The target was a bacterial acyl carrier protein.

Target sequence: METITRKKIEQSCLQTIAVEMGLKSNDLNTEMNLRDDLDIVSLDAMNIIMALEDEFKIEADIETVLEMQKVSDIIDHLEIRINS

Starting nanobody, numbered sequentially along the chain: QVQLQESGGGLVQAGGSLRLSCTTSGFTDGIKLISWFRQAPGEEREFVGAIYGKSGRTYYADSVKGRFTISRDNAKNTFYLQMNSLKTEDTAVYYCAAFERYGYTGRYQPYWGQGTQVTVSS

Structure prediction before any mutation:
Amino acid sequence: METITRKKIEQSCLQTIAVEMGLKSNDLNTEMNLRDDLDIVSLDAMNIIMALEDEFKIEADIETVLEMQKVSDIIDHLEIRINS
Amino acid sequence: QVQLQESGGGLVQAGGSLRLSCTTSGFTDGIKLISWFRQAPGEEREFVGAIYGKSGRTYYADSVKGRFTISRDNAKNTFYLQMNSLKTEDTAVYYCAAFERYGYTGRYQPYWGQGTQVTVSS
């Protein structure tokens, strides 16, 4: 079973967060809390998800994304949207 | 370049309704979505809801679901926020924002209106 898309989704997600927040992707991991660890507020989250929507050519569920707590939650959501 | 102007704010009693308008001028081809945000004194701007330009699908923050509705009138290049069952907690400056793709970089740049005050009295 190839899950090449999850590892690539993870890499893209961390890179996008790094770009939008002015951080280095090597300093990020998937267990980080969006608000508490990364200071990502609603506007930041919208910018991040819109960039990922364009990269993967999908429409994410913004209501769901804005309620997520961890980076891994975003990755889980994207994997479902990309592979469904 | 897109320009935005909000209108329709004012003073209303709790339980009442207001409709805010966001009139866009300029081309809308590059706009991914229109979003409403609000900011209460001493708070960060809070997402209220959005409507995608292409799909027309709408999304709302939990705090306003069932009470607020976003719509558009393509003939007038206007987006609306219908606010029903208003609470004192809804008191804020309301902003519309258009998210347009920023050049060829793949990032989005929000264009903000000036904001309109909504005050809900008990």

All structures and outcomes here came from computational prediction, and none was measured in an experiment.

The first variant changed Y to R at position 52, in CDR2. The tyrosine had hydrogen-bonded to target E53 and rested against E53, E59 and I62. Predicted affinity increased greatly, and this became the working design. R52 formed salt bridges with target E53 and E59 and a hydrogen bond to the backbone of A60. A long, positive side chain probably suited this acidic patch because it could pair with both carboxylates at once.

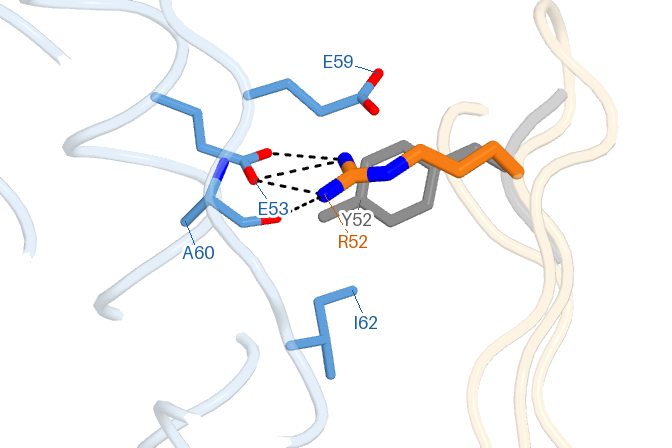
Y to R at position 52, with the old side chain in gray, the new one in orange and target E53, E59, A60 and I62 in blue. Dashes in these pictures mark polar contacts in a single prediction; a bond that most other predictions lack is treated as absent in the text.

Next came G to P at position 103, a CDR3 site with no stable target contact. Predicted binding was essentially unchanged, and the edit was not kept. The proline made no lasting contact either, although binder Y108 now lay against target A51.

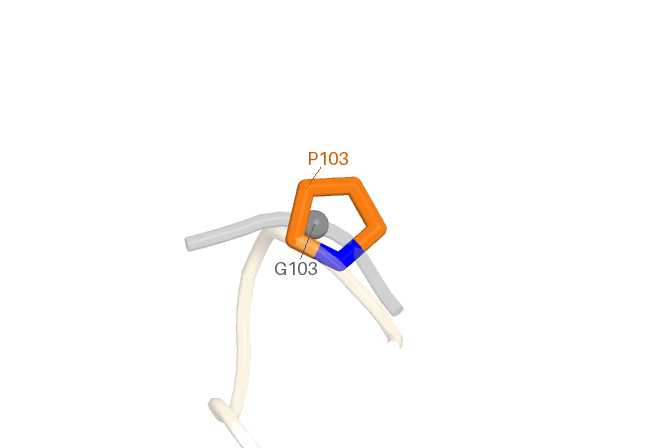
G to P at position 103, with no target residue near enough to show.

The edit R to N at position 52 replaced the arginine that linked target E53, E59 and the A60 backbone. The variant was predicted to bind far worse, so R52 stayed. Asparagine only grazed target E59, and was presumably too short and lacked the charge to hold the two glutamates. A new salt bridge from binder R57 to target D61 did not compensate.

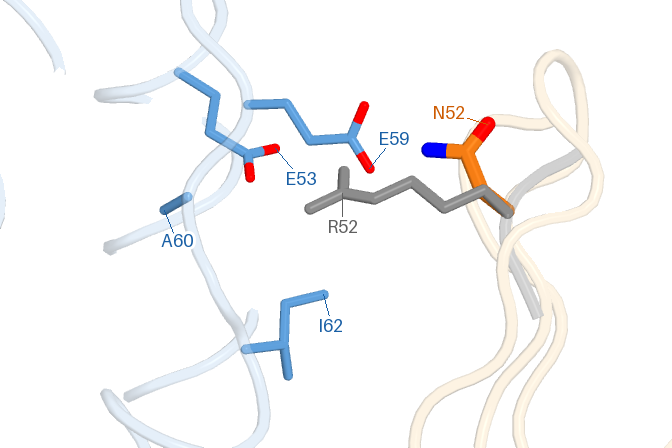
R to N at position 52, beside target E53, E59, A60 and I62.

Two CDR2 edits came together: R to M at position 52 and Y to N at position 59. The arginine had paired with target E53 and E59, while the tyrosine had covered target D61, I62 and E63. Predicted affinity decreased sharply, and both edits were dropped. The model gave no reliable placement for the binder, so new contacts could not be read. Losing a charge and an aromatic surface together was a plausible cause.

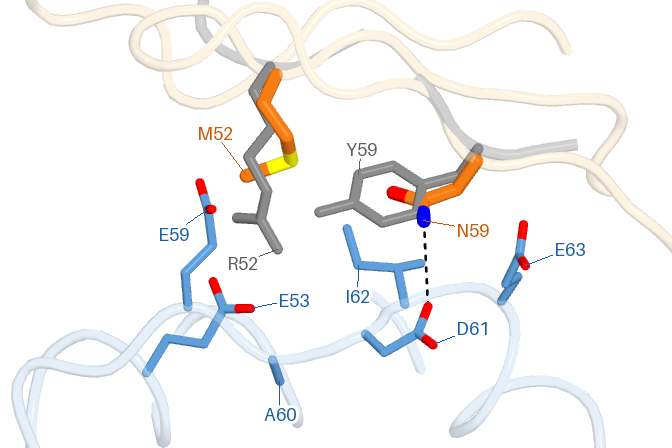
R to M at position 52 and Y to N at position 59, with target E53 and E59 through E63.

Another variant combined Y to I at position 59 with Y to E at position 108, in CDR3. Y59 had lain along target D61, I62 and E63, and Y108 had touched target M50 and D54, hydrogen-bonding to the latter. The pair was predicted to weaken binding and was set aside. I59 still reached target I62 and E63, E108 had no stable partner, and the backbone of binder Y60 lost its hydrogen bond to target E63. Either reduced packing or an extra negative charge near an acidic target could have been responsible.

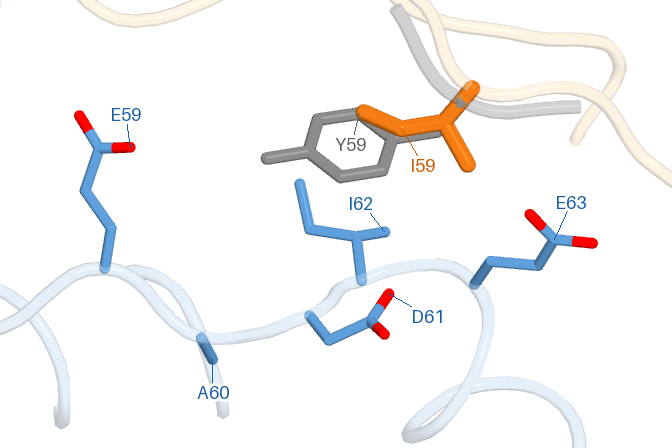
Y to I at position 59, beside target E59 through E63.

L to D at position 33, in CDR1, was paired with Y to H at position 59. The leucine had sat against target M50 and I62, and the tyrosine against D61, I62 and E63. This variant was predicted to bind much worse and was not retained. D33 touched only target M50, while H59 contacted target I62 and hydrogen-bonded to E63. Binder R52 also lost its salt bridge to target E59. Placing a carboxylate on a nonpolar surface was probably costly, though its effect was not separated from the histidine's.

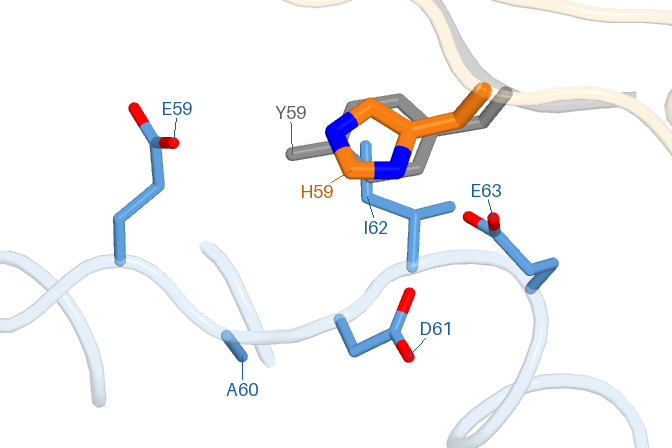
Y to H at position 59, beside target E59 through E63.

The next edits were R to G at position 52 and T to Y at position 58, both in CDR2. R52 had engaged target E53, E59 and A60, whereas T58 had only brushed target E63. A large decrease in predicted affinity left the working design as it was. The modelled complex was too uncertain to assign contacts. Glycine has no side chain to replace the arginine's salt bridges, which may have been enough to explain the loss.

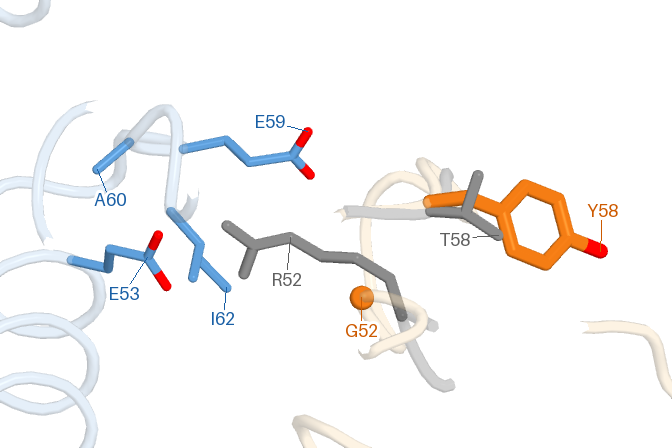
R to G at position 52 and T to Y at position 58, overlaid on the earlier design's pose with target E53, E59, A60 and I62.

In CDR3, F to I at position 99 accompanied Y to W at position 108. F99 had contacted target L43, M46 and M50, and Y108 had met target M50 and D54. The edits were predicted to weaken binding greatly, and neither was kept. I99 no longer reached target L43, and W108 lay against target M50, A51 and D54 without the tyrosine's hydrogen bond. Binder L33, Y59 and R107 also lost contacts, suggesting that the altered shapes fitted the surface less well overall.

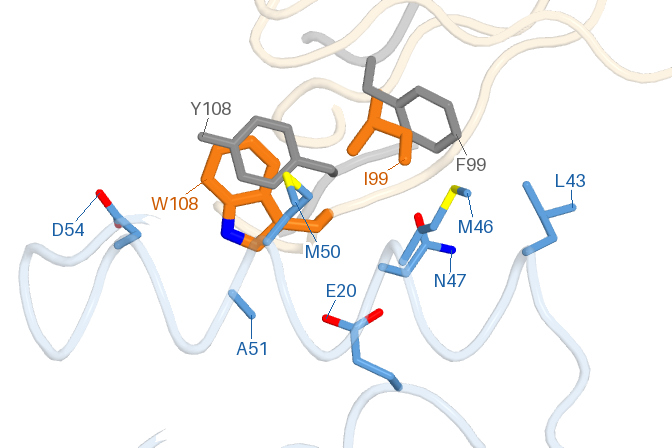
F to I at position 99 and Y to W at position 108, with target residues including L43, M46, M50, A51 and D54.

A single CDR1 edit, K to S at position 32, removed a lysine that lay against target M50 and E53 and formed salt bridges with E53 and D54. Predicted affinity stayed about level, and the working design kept K32. Serine barely reached target M50, but binder L33 gained contact with target M46, binder E44 met target V41, and the backbone of binder F47 hydrogen-bonded to target S42. These gains may have offset the missing salt bridges.

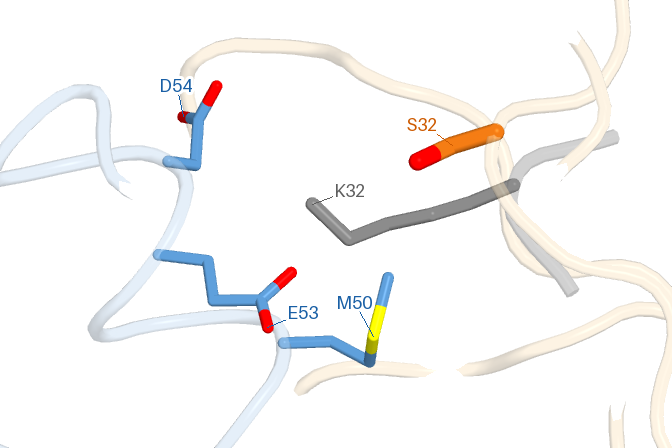
K to S at position 32, beside target M50, E53 and D54.

R to N at position 52 was then combined with R to F at position 107, in CDR3. R52 had held target E53, E59 and A60, while R107 had touched target V19 and paired with E20. The variant was predicted to bind far worse and was discarded. N52 made only glancing contact with target E59, and F107 kept target V19 but lost the salt bridge. Since the asparagine alone had already caused a large loss, little could be inferred about the phenylalanine.

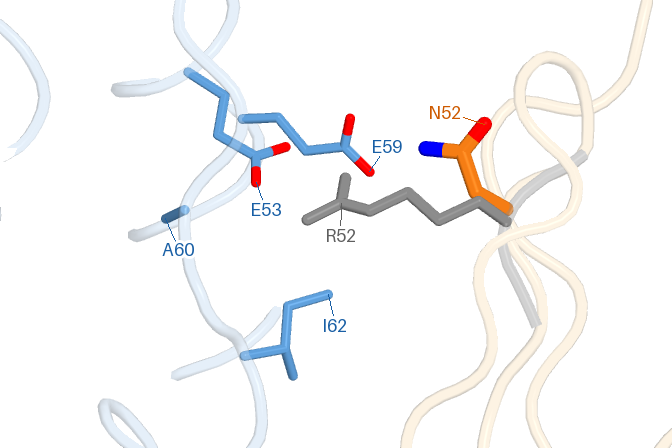
R to N at position 52 in the paired variant, beside target E53, E59, A60 and I62.

The following variant carried K to D at position 54, in CDR2, and Y to P at position 108. The lysine had no stable target contact, and the tyrosine had rested on target M50 and hydrogen-bonded to target D54. Predicted affinity increased, and both edits entered the working design. The binder's new D54 sat near the like-charged target E59, and P108 had no consistent partner, so their own contacts did not explain the gain. Elsewhere, binder K32 gained a hydrogen bond to the target M50 backbone, and binder L33 and E44 reached target M46 and V41, respectively, while several CDR3 contacts disappeared. The binder may have settled more favorably, but neither edit could be credited alone.

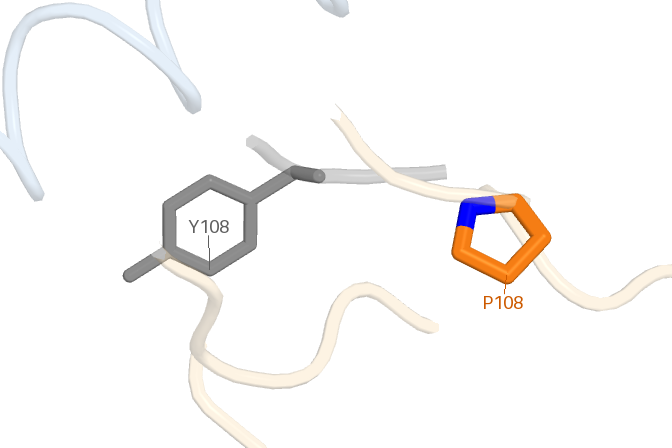
Y to P at position 108, with the old binder overlaid on the new pose and no target residue near enough to show.

On this background, K to F at position 32 replaced the lysine that bonded to the target M50 backbone and paired with target E53 and D54. The edit was predicted to weaken binding severely, so K32 remained. F32 retained only packing against target M50. Because serine had been tolerated earlier, lost charge was probably not the whole explanation. A bulky ring may have suited the acidic surroundings poorly, or the lysine may have mattered more once binder Y108 and R101 no longer held target D54.

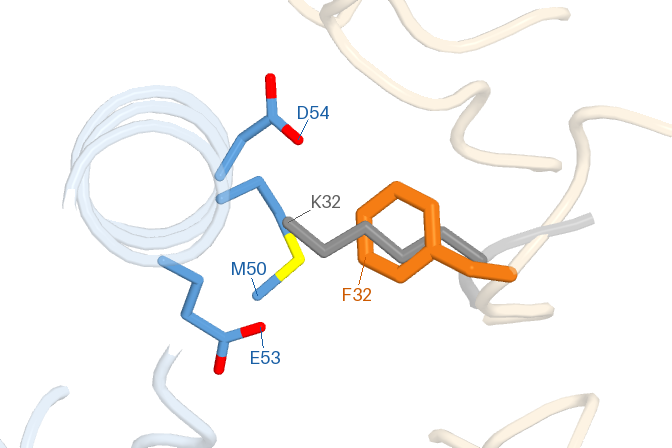
K to F at position 32, beside target M50, E53 and D54.

G to S at position 30, in CDR1, was tried with P to Y at position 108. Neither old residue had a stable target contact. Predicted binding hardly moved, and the working design was left alone. S30 found no partner, while the restored Y108 lay against target N47, M50 and A51 and made a backbone hydrogen bond to E20. Binder R107 also engaged target V19 and E20, so a more extensive set of contacts did not necessarily bring higher predicted affinity.

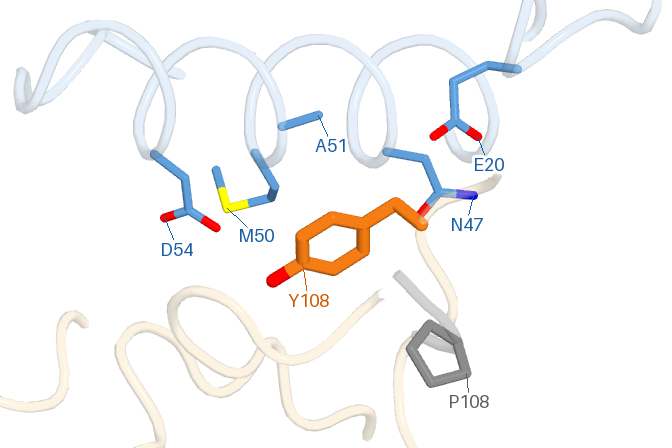
P to Y at position 108, with the old binder overlaid on the new pose beside target E20, N47, M50, A51 and D54.

Another pairing joined K to S at position 32 with D to R at position 54. The lysine had engaged target M50, E53 and D54, and the binder's aspartate had sat near target E59. This variant was predicted to bind worse and was not carried forward. S32 only skimmed target M50, and R54 formed no lasting contact despite its complementary charge. The contrast with the earlier, neutral serine edit could have reflected greater reliance on K32, a cost of R54, or both.

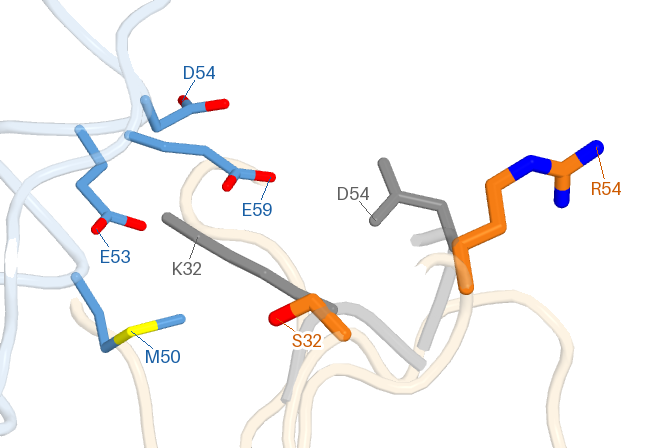
K to S at position 32 and D to R at position 54, with target M50, E53, D54 and E59.

Two glycines without stable target contacts were then replaced together, by G to S at position 30 and G to P at position 103. The combination was predicted to strengthen binding and became the working design. S30 still had no partner, and P103 only grazed target D54, which the neighboring binder Y102 touched and hydrogen-bonded through its backbone. Replacing flexible glycines may have steadied the loops, as the edited residues' contacts explained little. Each edit had appeared earlier in a neutral variant, so the benefit seemed to depend on context.

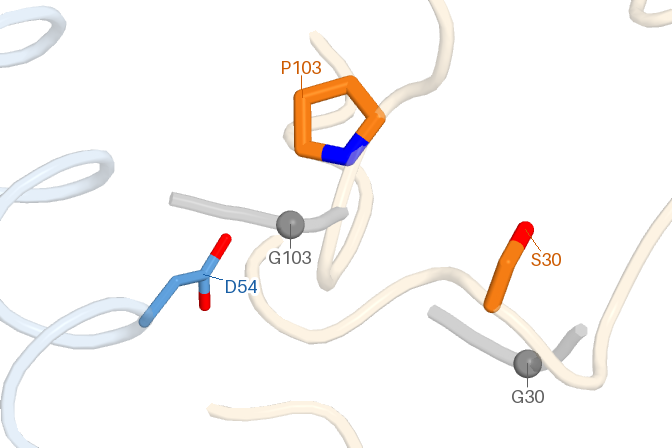
G to S at position 30 and G to P at position 103, with the old binder overlaid on the new pose beside target D54.

In CDR2, R to T at position 52 was coupled with Y to R at position 59. R52 had bonded to target E53, E59 and A60, and Y59 had covered target D61, I62 and E63. Predicted affinity decreased steeply, and the edits were dropped. The binder adopted a different pose, with T52 scarcely touching target M50 and R59 taking over the bonds to target E53 and the A60 backbone. An arginine supplied from another position apparently could not replace the arginine and tyrosine working together.

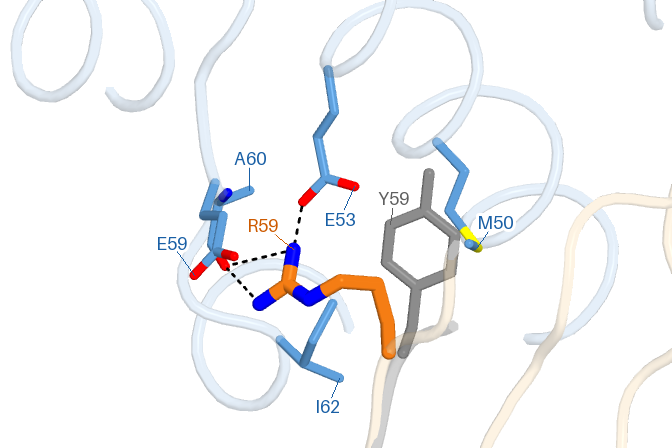
Y to R at position 59, with the old binder overlaid on the new pose beside target M50, E53, E59, A60 and I62.

In CDR1, K to R at position 32 came with L to F at position 33. The lysine had engaged target M50, E53 and D54, and the leucine had nestled against target M46, M50 and I62. The variant was predicted to bind much worse and was not adopted. Both new residues kept their predecessors' contacts, but binder Y102 lost its hold on target D54. The larger side chains may have disturbed CDR3, although the contacts did not clearly account for so large a change.

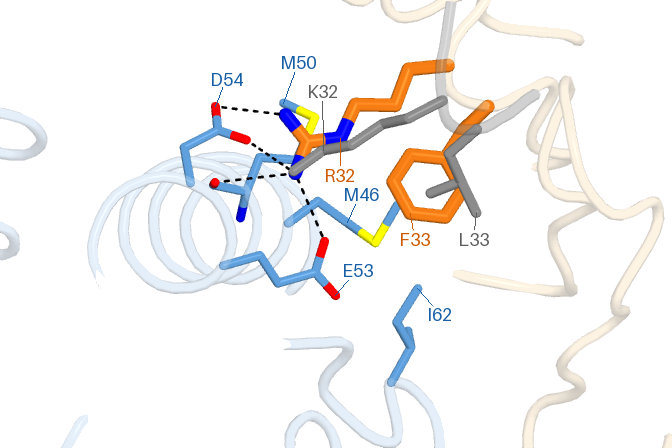
K to R at position 32 and L to F at position 33, with target M46, M50, E53, D54 and I62.

The best design overall therefore carried G to S at position 30, Y to R at position 52, K to D at position 54, G to P at position 103 and Y to P at position 108. It was predicted to bind far better than the starting nanobody, with a confidently modelled interface.

Final sequence: QVQLQESGGGLVQAGGSLRLSCTTSGFTDSIKLISWFRQAPGEEREFVGAIRGDSGRTYYADSVKGRFTISRDNAKNTFYLQMNSLKTEDTAVYYCAAFERYPYTGRPQPYWGQGTQVTVSS

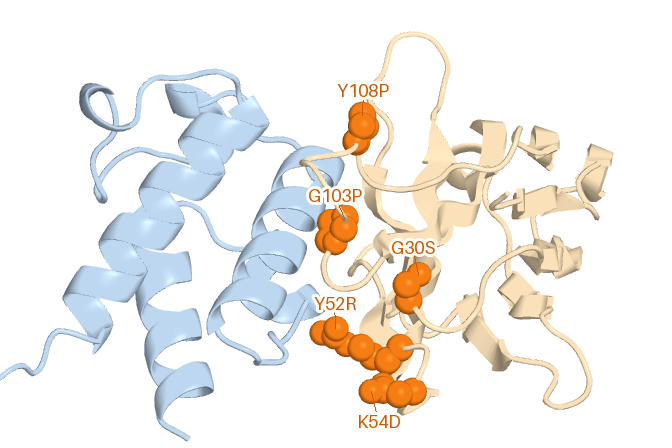
The final complex, with the target in pale blue, the binder in pale orange and side chains that differ from the start as orange spheres.

The predictions favored a binder that placed positive charges precisely against the target's acidic residues. The clearest preference was arginine at position 52, reaching target E53, E59 and the A60 backbone, and every variant that removed it was predicted to bind far worse. Lysine at position 32 complemented target E53 and D54, though serine was tolerated in one background. Positive charge was not favored everywhere, since the best design had aspartate at position 54.

Beside these charges, the favored interface was largely nonpolar. Binder L33 and F99, with framework F37, F47 and W112, covered the target surface formed by L43, M46, M50, I62 and L66, while the aromatic Y59 lay along target D61 through E63. Serine at position 30 and prolines at positions 103 and 108 were favored in combination, possibly through loop shape. The predictions argued against short or uncharged residues at position 52 and phenylalanine at position 32. On the less certain evidence of paired edits, they also discouraged an acid at position 33, enlarging positions 32 and 33 together, and replacing Y59 or F99.